Client: A methionine sits in a loop of my target, a YbjN domain-containing protein from Bacteroides, just where a 77-residue minibinder is meant to dock.

The target reads: MKTVDKAFEILRNEGFVPKQEEFGISFKYQMATVLMLDNENDENFFNMVLPYIYEVDEENELDVLRAVNKINNEMKVVKLVVNEGNVWVCFEAEIEPEAVMEELVRFAVPTVCEARVRFYDALKNSENA

The starting binder reads: RELNLDPDEPITEEQIREIIEEIFGLDPDSPAFQRDLDLIMAHNEVFRKMFLDALELAKKGRPQFSFRRFRRELAAQ

Backbone model:
Amino acid sequence: MKTVDKAFEILRNEGFVPKQEEFGISFKYQMATVLMLDNENDENFFNMVLPYIYEVDEENELDVLRAVNKINNEMKVVKLVVNEGNVWVCFEAEIEPEAVMEELVRFAVPTVCEARVRFYDALKNSENA
Amino acid sequence: RELNLDPDEPITEEQIREIIEEIFGLDPDSPAFQRDLDLIMAHNEVFRKMFLDALELAKKGRPQFSFRRFRRELAAQ
Repeated sequence: MKTVDKAFEILRNEGFVPKQEEFGISFKYQMATVLMLDNENDENFFNMVLPYIYEVDEENELDVLRAVNKINNEMKVVKLVVNEGNVWVCFEAEIEPEAVMEELVRFAVPTVCEARVRFYDALKNSENA
Repeated sequence: RELNLDPDEPITEEQIREIIEEIFGLDPDSPAFQRDLDLIMAHNEVFRKMFLDALELAKKGRPQFSFRRFRRELAAQ
């Protein structure tokens, strides 16, 4: 059973309303749309992302990269990246088949969302400085 | 669906249910939904202020609501 299929059932049991998508799964969580990406080449790969959380342009790039670096230094197990002119939050892991998926999902969902909130806070603080 | 929240009035139970289901993404039949509903109802004013701020930030492309931070604010009361 693929990681995304296990996660779908777990999210349902936790009270979320996940949707099947061509790329994997989408679900809402506290003003965020969270995605899980299906890895066709590795059924044990856990890939949870918040895509397109902030648009990057020539005027804001330095402030964005500084905020990204700040959050990446502060938080473990997540990373923020600039990809195709936007910021993404990524929670990516190769997991063992016997991994306790319920605990991983319960940790990953609030963690990716906390990273987003901290990123926006870091940007707001830099704008006020 | 737009929420027509009055900044000067308590959020109604119907509006809170809509927020939890449509925005926070919880199944109305789940225990998690009822837990969040009960908590928000008990702390309506704090939730309203935080959620209205989050809606304003969301209009600027920076949606920033966290139940973890809501709970932290309640503990600080």

Consultant: That is the target's Met31. In the starting model, the binder surrounds it and extends a loop toward the target's Tyr54 and Tyr120. Every structure and outcome here is a computed estimate, not a measurement.

Client: Would a binder with alanine in place of Ile23, proline in place of Arg48 and glutamate in place of Gln64 beat the start?

Consultant: Probably not; it is predicted to fall far short, with no reliable placement, so the start remains the incumbent. Ile23 rests on the target's Met31, and Gln64 hydrogen-bonds to its Asp121. Alanine may lose packing, glutamate may repel the aspartate, and proline may kink the binder's third helix.

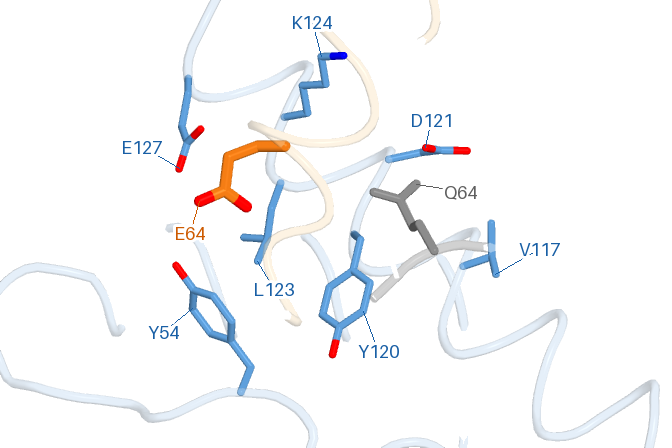
Glutamate in place of Gln64, overlaid on the earlier pose, with the old side chain gray, the new orange, and target residues including Val117, Tyr120 and Asp121 blue. The close-ups each come from a single predicted structure, whose polar contacts are dashed; the text goes by what most predictions agree on, which may be fewer bonds.

Client: With methionine in place of Ala58 and tyrosine in place of Phe67, would the binder lose grip?

Consultant: Yes, its predicted grip loosens greatly, and its position becomes uncertain. Ala58 grazes the target's Met31, while Phe67 lies against its Gln30. Both substitutions add bulk, which might crowd that target loop.

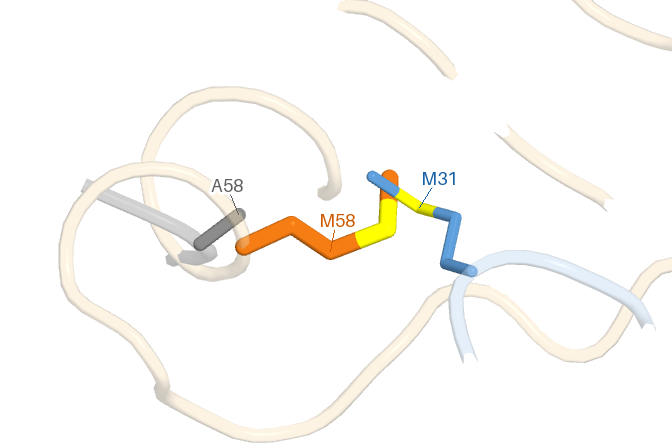
Methionine in place of Ala58, overlaid on the earlier pose beside the target's Met31.

Client: Does a mutant with proline in place of Gln64 and aspartate in place of Arg68 retain less affinity?

Consultant: Yes, far less is predicted, and no clear docking emerges. Proline cannot reproduce Gln64's hydrogen bond to the target's Asp121, and aspartate would bring negative charge near its Glu114. Either could be responsible.

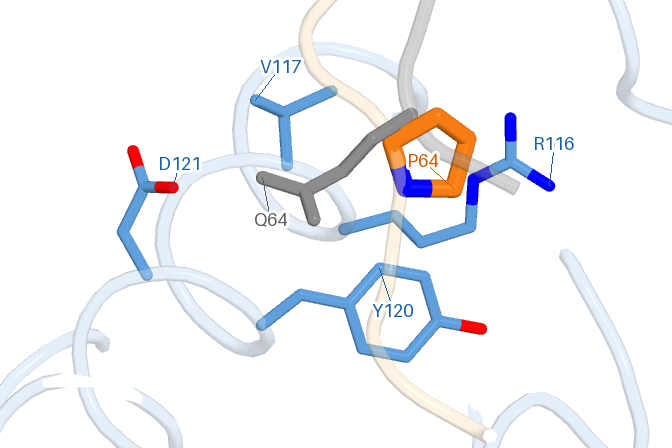
Proline in place of Gln64, overlaid on the earlier pose near the target's Val117, Tyr120 and Asp121.

Client: Assess whether proline in place of Phe24, with tryptophan in place of Phe67, damages binding.

Consultant: It does; modelled binding suffers badly, leaving no trustworthy complex. Both phenylalanines press against the target's Gln30. Proline removes one ring and may distort the binder's first helix, while tryptophan may be too large.

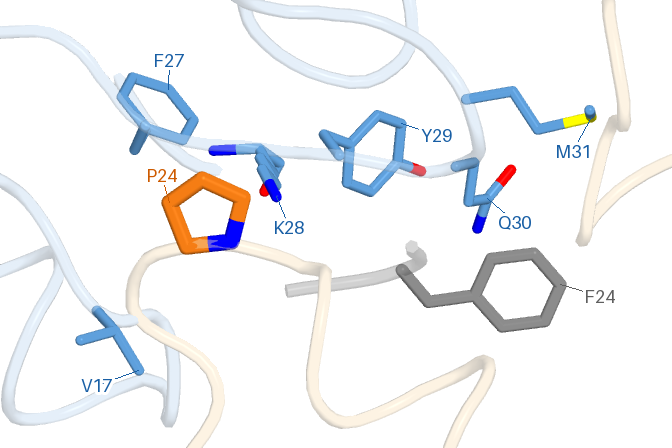
Proline in place of Phe24, overlaid on the earlier pose near the target's Gln30 and Met31.

Client: Leucine in place of Ile23 and methionine in place of Arg62: gain, loss or wash?

Consultant: A large predicted gain, making this mutant the incumbent. Leu23 keeps the backbone hydrogen bond to the target's Met31, though binder positions 23, 51 and 54 stop packing there. Met62 gives up a hydrogen bond to the target's Tyr54 and a salt bridge to its Glu127, but still lies against its Tyr54 and Tyr120. Those rings may prefer a flexible, uncharged partner, although neither substitution is tested alone.

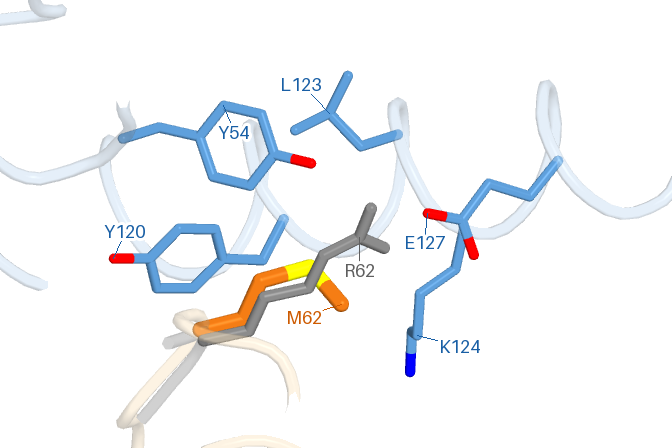
Methionine in place of Arg62, near the target's Tyr54, Tyr120 and Glu127.

Client: Would isoleucine in place of Leu26, with tryptophan in place of Gln64, outcompete that incumbent?

Consultant: No, it is expected to lose heavily. Ile26 keeps the target's Phe16 but lets go of its Gly15. Trp64 meets the target's Val117 and Tyr120, as glutamine does. Contacts even appear elsewhere, so they hardly explain so large a drop.

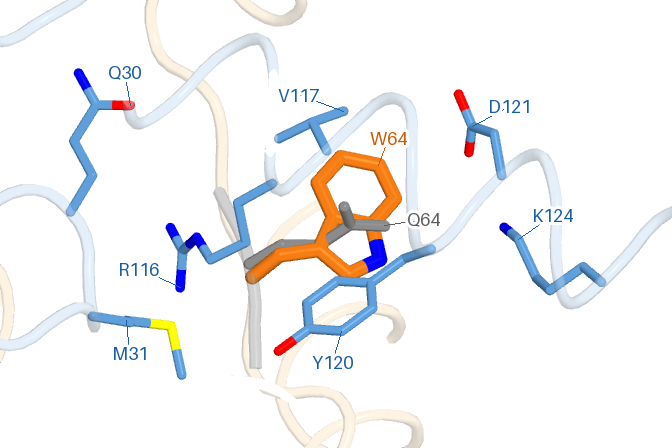
Tryptophan in place of Gln64, near the target's Val117, Tyr120 and Asp121.

Client: Assuming we built threonine in place of Met62 with tryptophan in place of Gln64, would that beat the incumbent?

Consultant: Probably not; predicted binding is far weaker, with no settled arrangement. Threonine may be too short to span the target's Tyr54 and Tyr120. Tryptophan's second appearance in a losing mutant makes it suspect too.

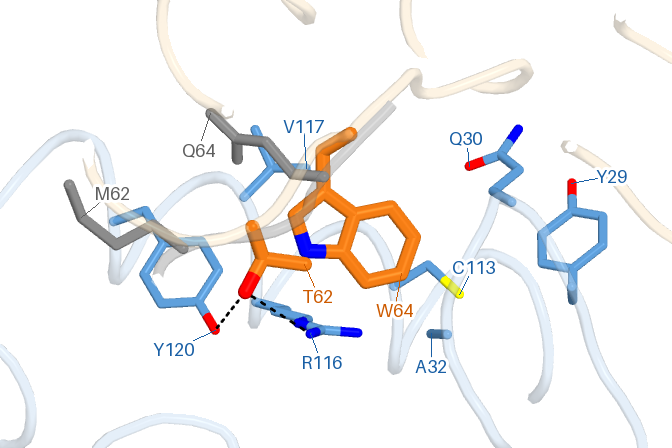
Tryptophan in place of Gln64 and threonine in place of Met62, with the target's Arg116, Val117 and Tyr120.

Client: Would methionine in place of Glu22, phenylalanine in place of Gly61 and serine in place of Phe65 loosen the grip?

Consultant: Yes, sharply in the prediction, which cannot place the binder reliably. Glu22 only brushes the target's Lys28, but Phe65 covers its Met31, a job serine seems too small and polar for. A ring replacing Gly61 could also crowd the target's nearby tyrosines.

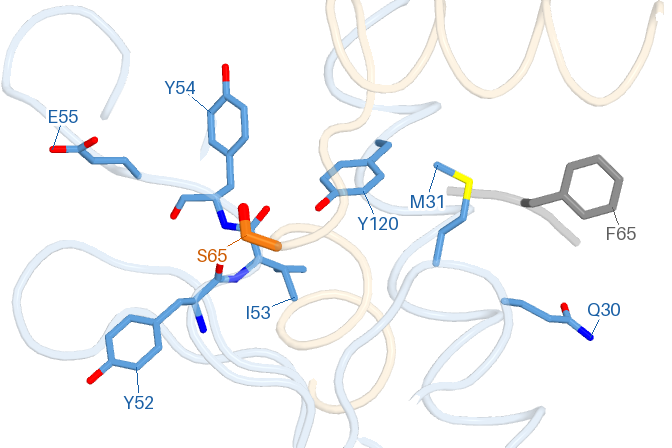
Serine in place of Phe65, overlaid on the earlier pose near the target's Met31, Ile53 and Tyr54.

Client: Is less affinity retained with phenylalanine in place of Leu26 and tryptophan in place of Gly61?

Consultant: Yes, much less is expected, and the docking is unresolved. Leu26 nestles against the target's Gly15 and Phe16, while Gly61 skims its Ile53, Tyr54 and Tyr120. One or both spots may lack room for a ring.

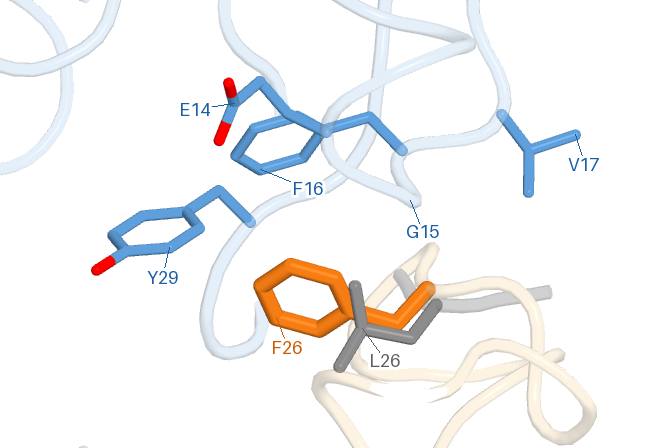
Phenylalanine in place of Leu26, near the target's Gly15 and Phe16.

Client: Do phenylalanine in place of Leu3 and glutamine in place of Asp36 damage binding?

Consultant: They don't; predicted binding improves, and both are carried forward. Neither position touches the target steadily, before or after. The binder's Phe24 gains packing against the target's Met31, but the contacts offer no direct link to either substitution.

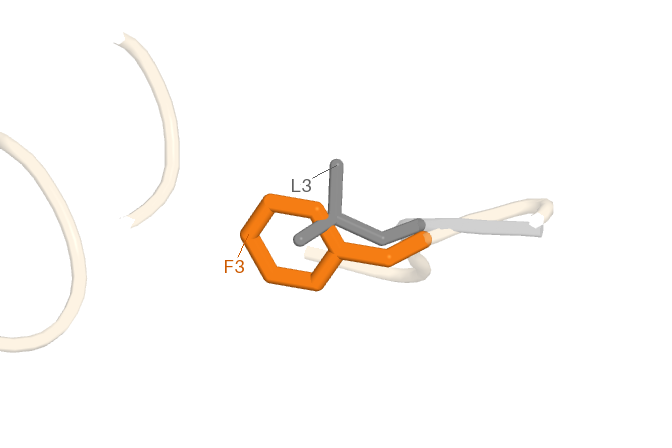
Phenylalanine in place of Leu3, with no target residue near enough to draw.

Client: A quick check on tyrosine in place of Gly25, glutamate in place of Leu57 and isoleucine in place of Gln64: gain, loss or wash?

Consultant: A large computed loss, without a dependable pose. Gly25 lies close to the target's Val17 and Lys28, where tyrosine may not fit. The other substitutions could disturb Leu57's packing against the target's Lys124, or Gln64's against its Val117 and Tyr120.

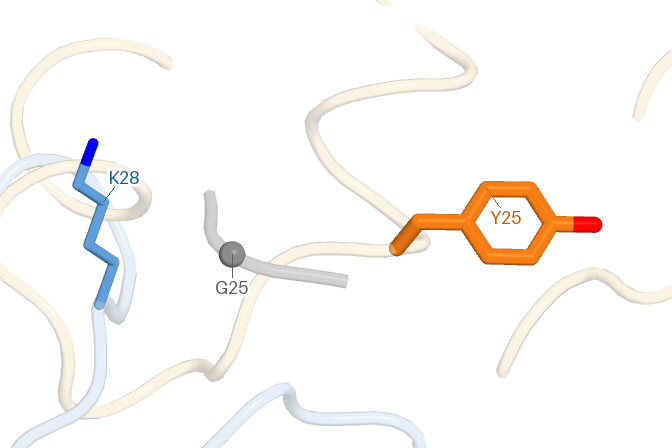
Tyrosine in place of Gly25, overlaid on the earlier pose beside the target's Lys28.

Client: Would methionine in place of Leu23, arginine in place of Met62 and leucine in place of Gln64 outcompete the incumbent?

Consultant: No, it is predicted to lose by a wide margin. Met23 and Leu64 keep their predecessors' contacts. Arg62 regains its bonds to the target's Tyr54 and Glu127, but both it and the binder's Leu57 lose packing against the target's Lys124. That suggests nonpolar packing matters more here, though arginine is not isolated.

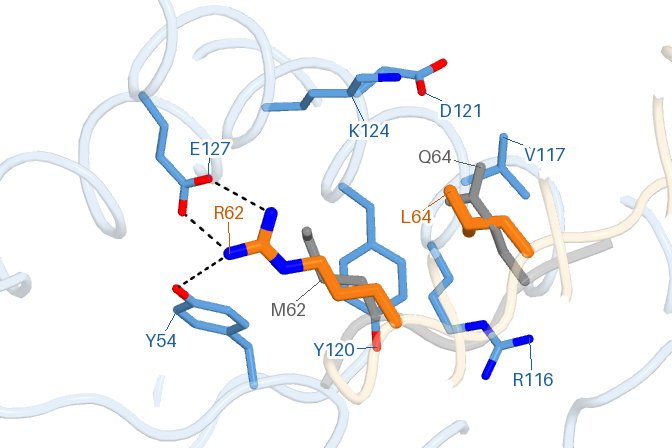
Arginine in place of Met62 and leucine in place of Gln64, near the target's Tyr54, Tyr120, Lys124 and Glu127.

Client: If built, would a mutant with glutamate in place of Arg35 and alanine in place of Gln64 beat the incumbent?

Consultant: Probably not; they are predicted to be about even, so the incumbent stays. Binder position 35 has no lasting contact either way. Ala64 keeps the target's Tyr120 but loses its Val117, and the binder's Phe67 stops packing against the target's Gln30. Glutamine's extra length appears dispensable.

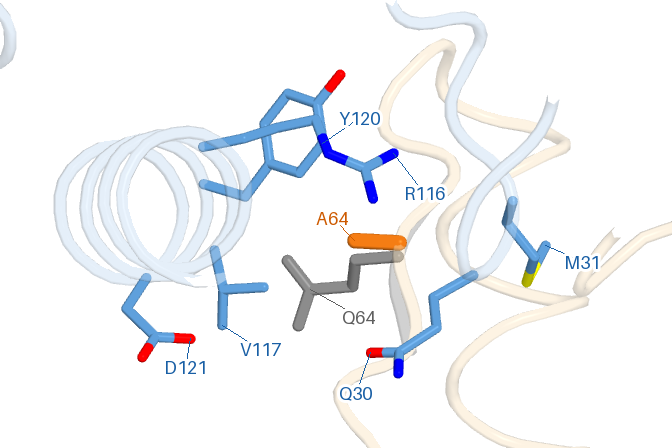
Alanine in place of Gln64, near the target's Val117 and Tyr120.

Client: Would the binder lose grip with methionine in place of its Ala32, aspartate in place of Phe51 and tryptophan in place of Phe67?

Consultant: Yes, its modelled grip slackens drastically, and no convincing complex forms. The binder's Ala32 and Phe51 only graze the target's Glu14 and Met31, respectively. Aspartate might destabilize the binder's fold, and tryptophan may again fit poorly against the target's Gln30.

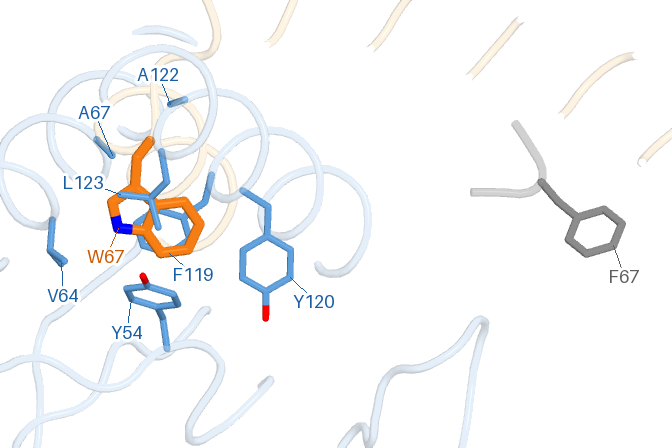
Tryptophan in place of Phe67, overlaid on the earlier pose with the target's Tyr54, Phe119 and Tyr120.

Client: Do tyrosine in place of Met62 and tyrosine in place of Arg68 leave less affinity?

Consultant: Yes, far less by prediction. Tyr62 hydrogen-bonds to the target's Tyr54 but loses its Lys124, and Tyr68 forfeits the salt bridge to its Glu114. The binder's Pro63 also slips off the target's Tyr120, and the binder's Arg69 approaches the target's Arg118, a like charge. Any of these could contribute.

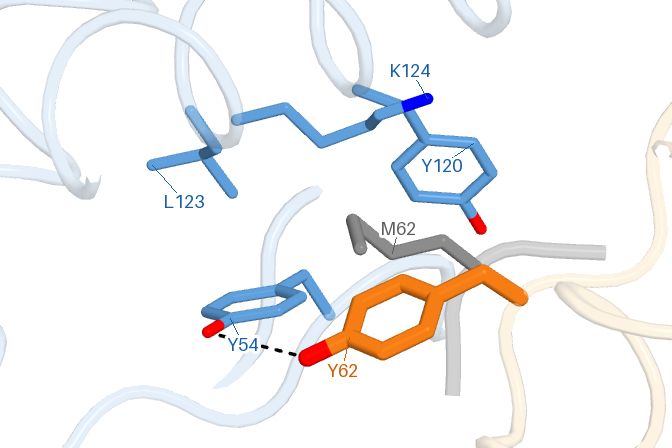
Tyrosine in place of Met62, near the target's Tyr54, Tyr120 and Lys124.

Client: Assess whether valine in place of Leu5, glycine in place of Pro63 and alanine in place of Gln64 damage binding.

Consultant: They don't; computed binding improves, and this mutant becomes the incumbent. Binder position 5 stays off the interface. Gly63 keeps the backbone hydrogen bond to the target's Arg116 but no longer leans on its Tyr120, which Ala64 still touches while releasing its Val117. The binder's Ala54 returns to the target's Met31. Perhaps a slimmer, more flexible loop settles better, but no single substitution can claim the gain.

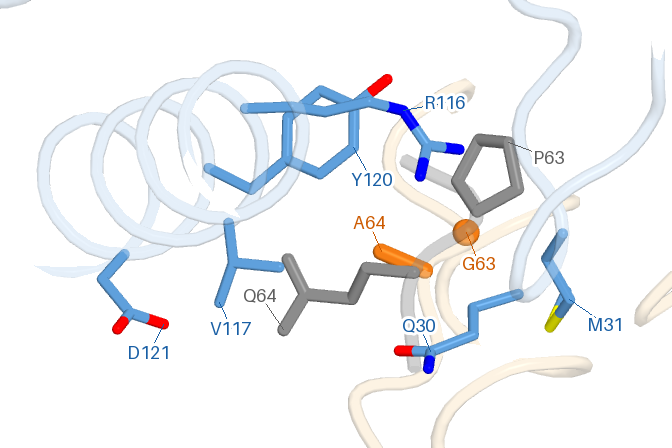
Alanine in place of Gln64 and glycine in place of Pro63, near the target's Arg116, Val117 and Tyr120.

Client: Asparagine in place of Asp8, glutamate in place of Asp53 and alanine in place of Arg68: gain, loss or wash?

Consultant: A predicted wash, so none is kept. Binder positions 8 and 53 make no steady contact. Ala68 drops the salt bridge to the target's Glu114, suggesting that bridge contributes little.

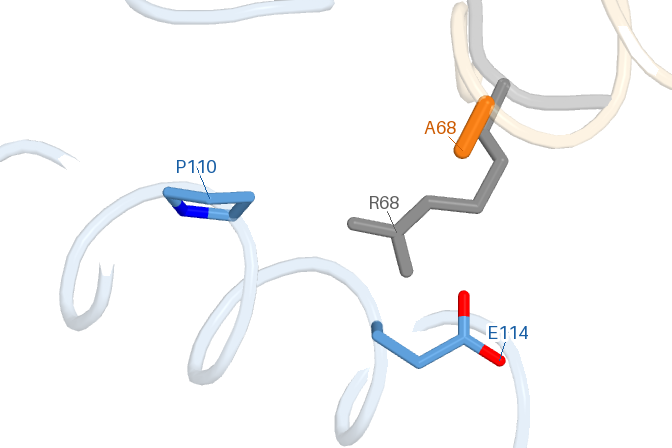
Alanine in place of Arg68, near the target's Pro110 and Glu114.

Client: Which design comes out best overall?

Consultant: The incumbent, carrying Phe3, Val5, Leu23, Gln36, Met62, Gly63 and Ala64, is predicted to bind far better than the start, with a confidently modelled interface.

Its sequence is: REFNVDPDEPITEEQIREIIEELFGLDPDSPAFQRQLDLIMAHNEVFRKMFLDALELAKKGMGAFSFRRFRRELAAQ

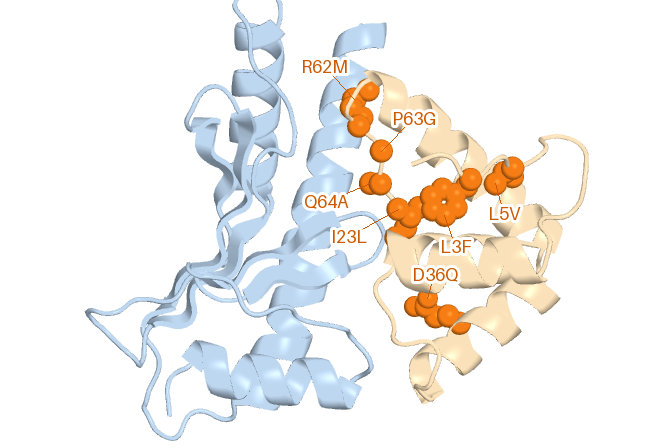
The whole final complex, target pale blue and binder pale orange, with side chains that differ from the start as orange spheres.

Client: So what does this target want from a binder?

Consultant: The predictions favor nonpolar cover for the target's Gln30 and Met31, supplied by the binder's Leu23, Phe24, Ala54, Phe65 and Phe67, with Leu26 against the target's Gly15 and Phe16. Backbone hydrogen bonds tie binder positions 23, 27, 63 and 67 to the target's Met31, Gly15, Arg116 and Gln30, respectively.

They also favor a flexible, uncharged methionine at binder position 62, among the target's Tyr54, Tyr120, Leu123 and Lys124, with Leu57 alongside and small residues at 63 and 64. The binder's Arg69 pairs with the target's Asp121 but is never varied, while Arg68 looks optional.

They disfavor rings replacing the binder's Gly25 or Gly61, bulky hydrophobic residues at 64, anything larger than phenylalanine at 67, prolines in helices, and polar replacements for Phe51 or Phe65. Each warning is an inference, because those substitutions always come with others.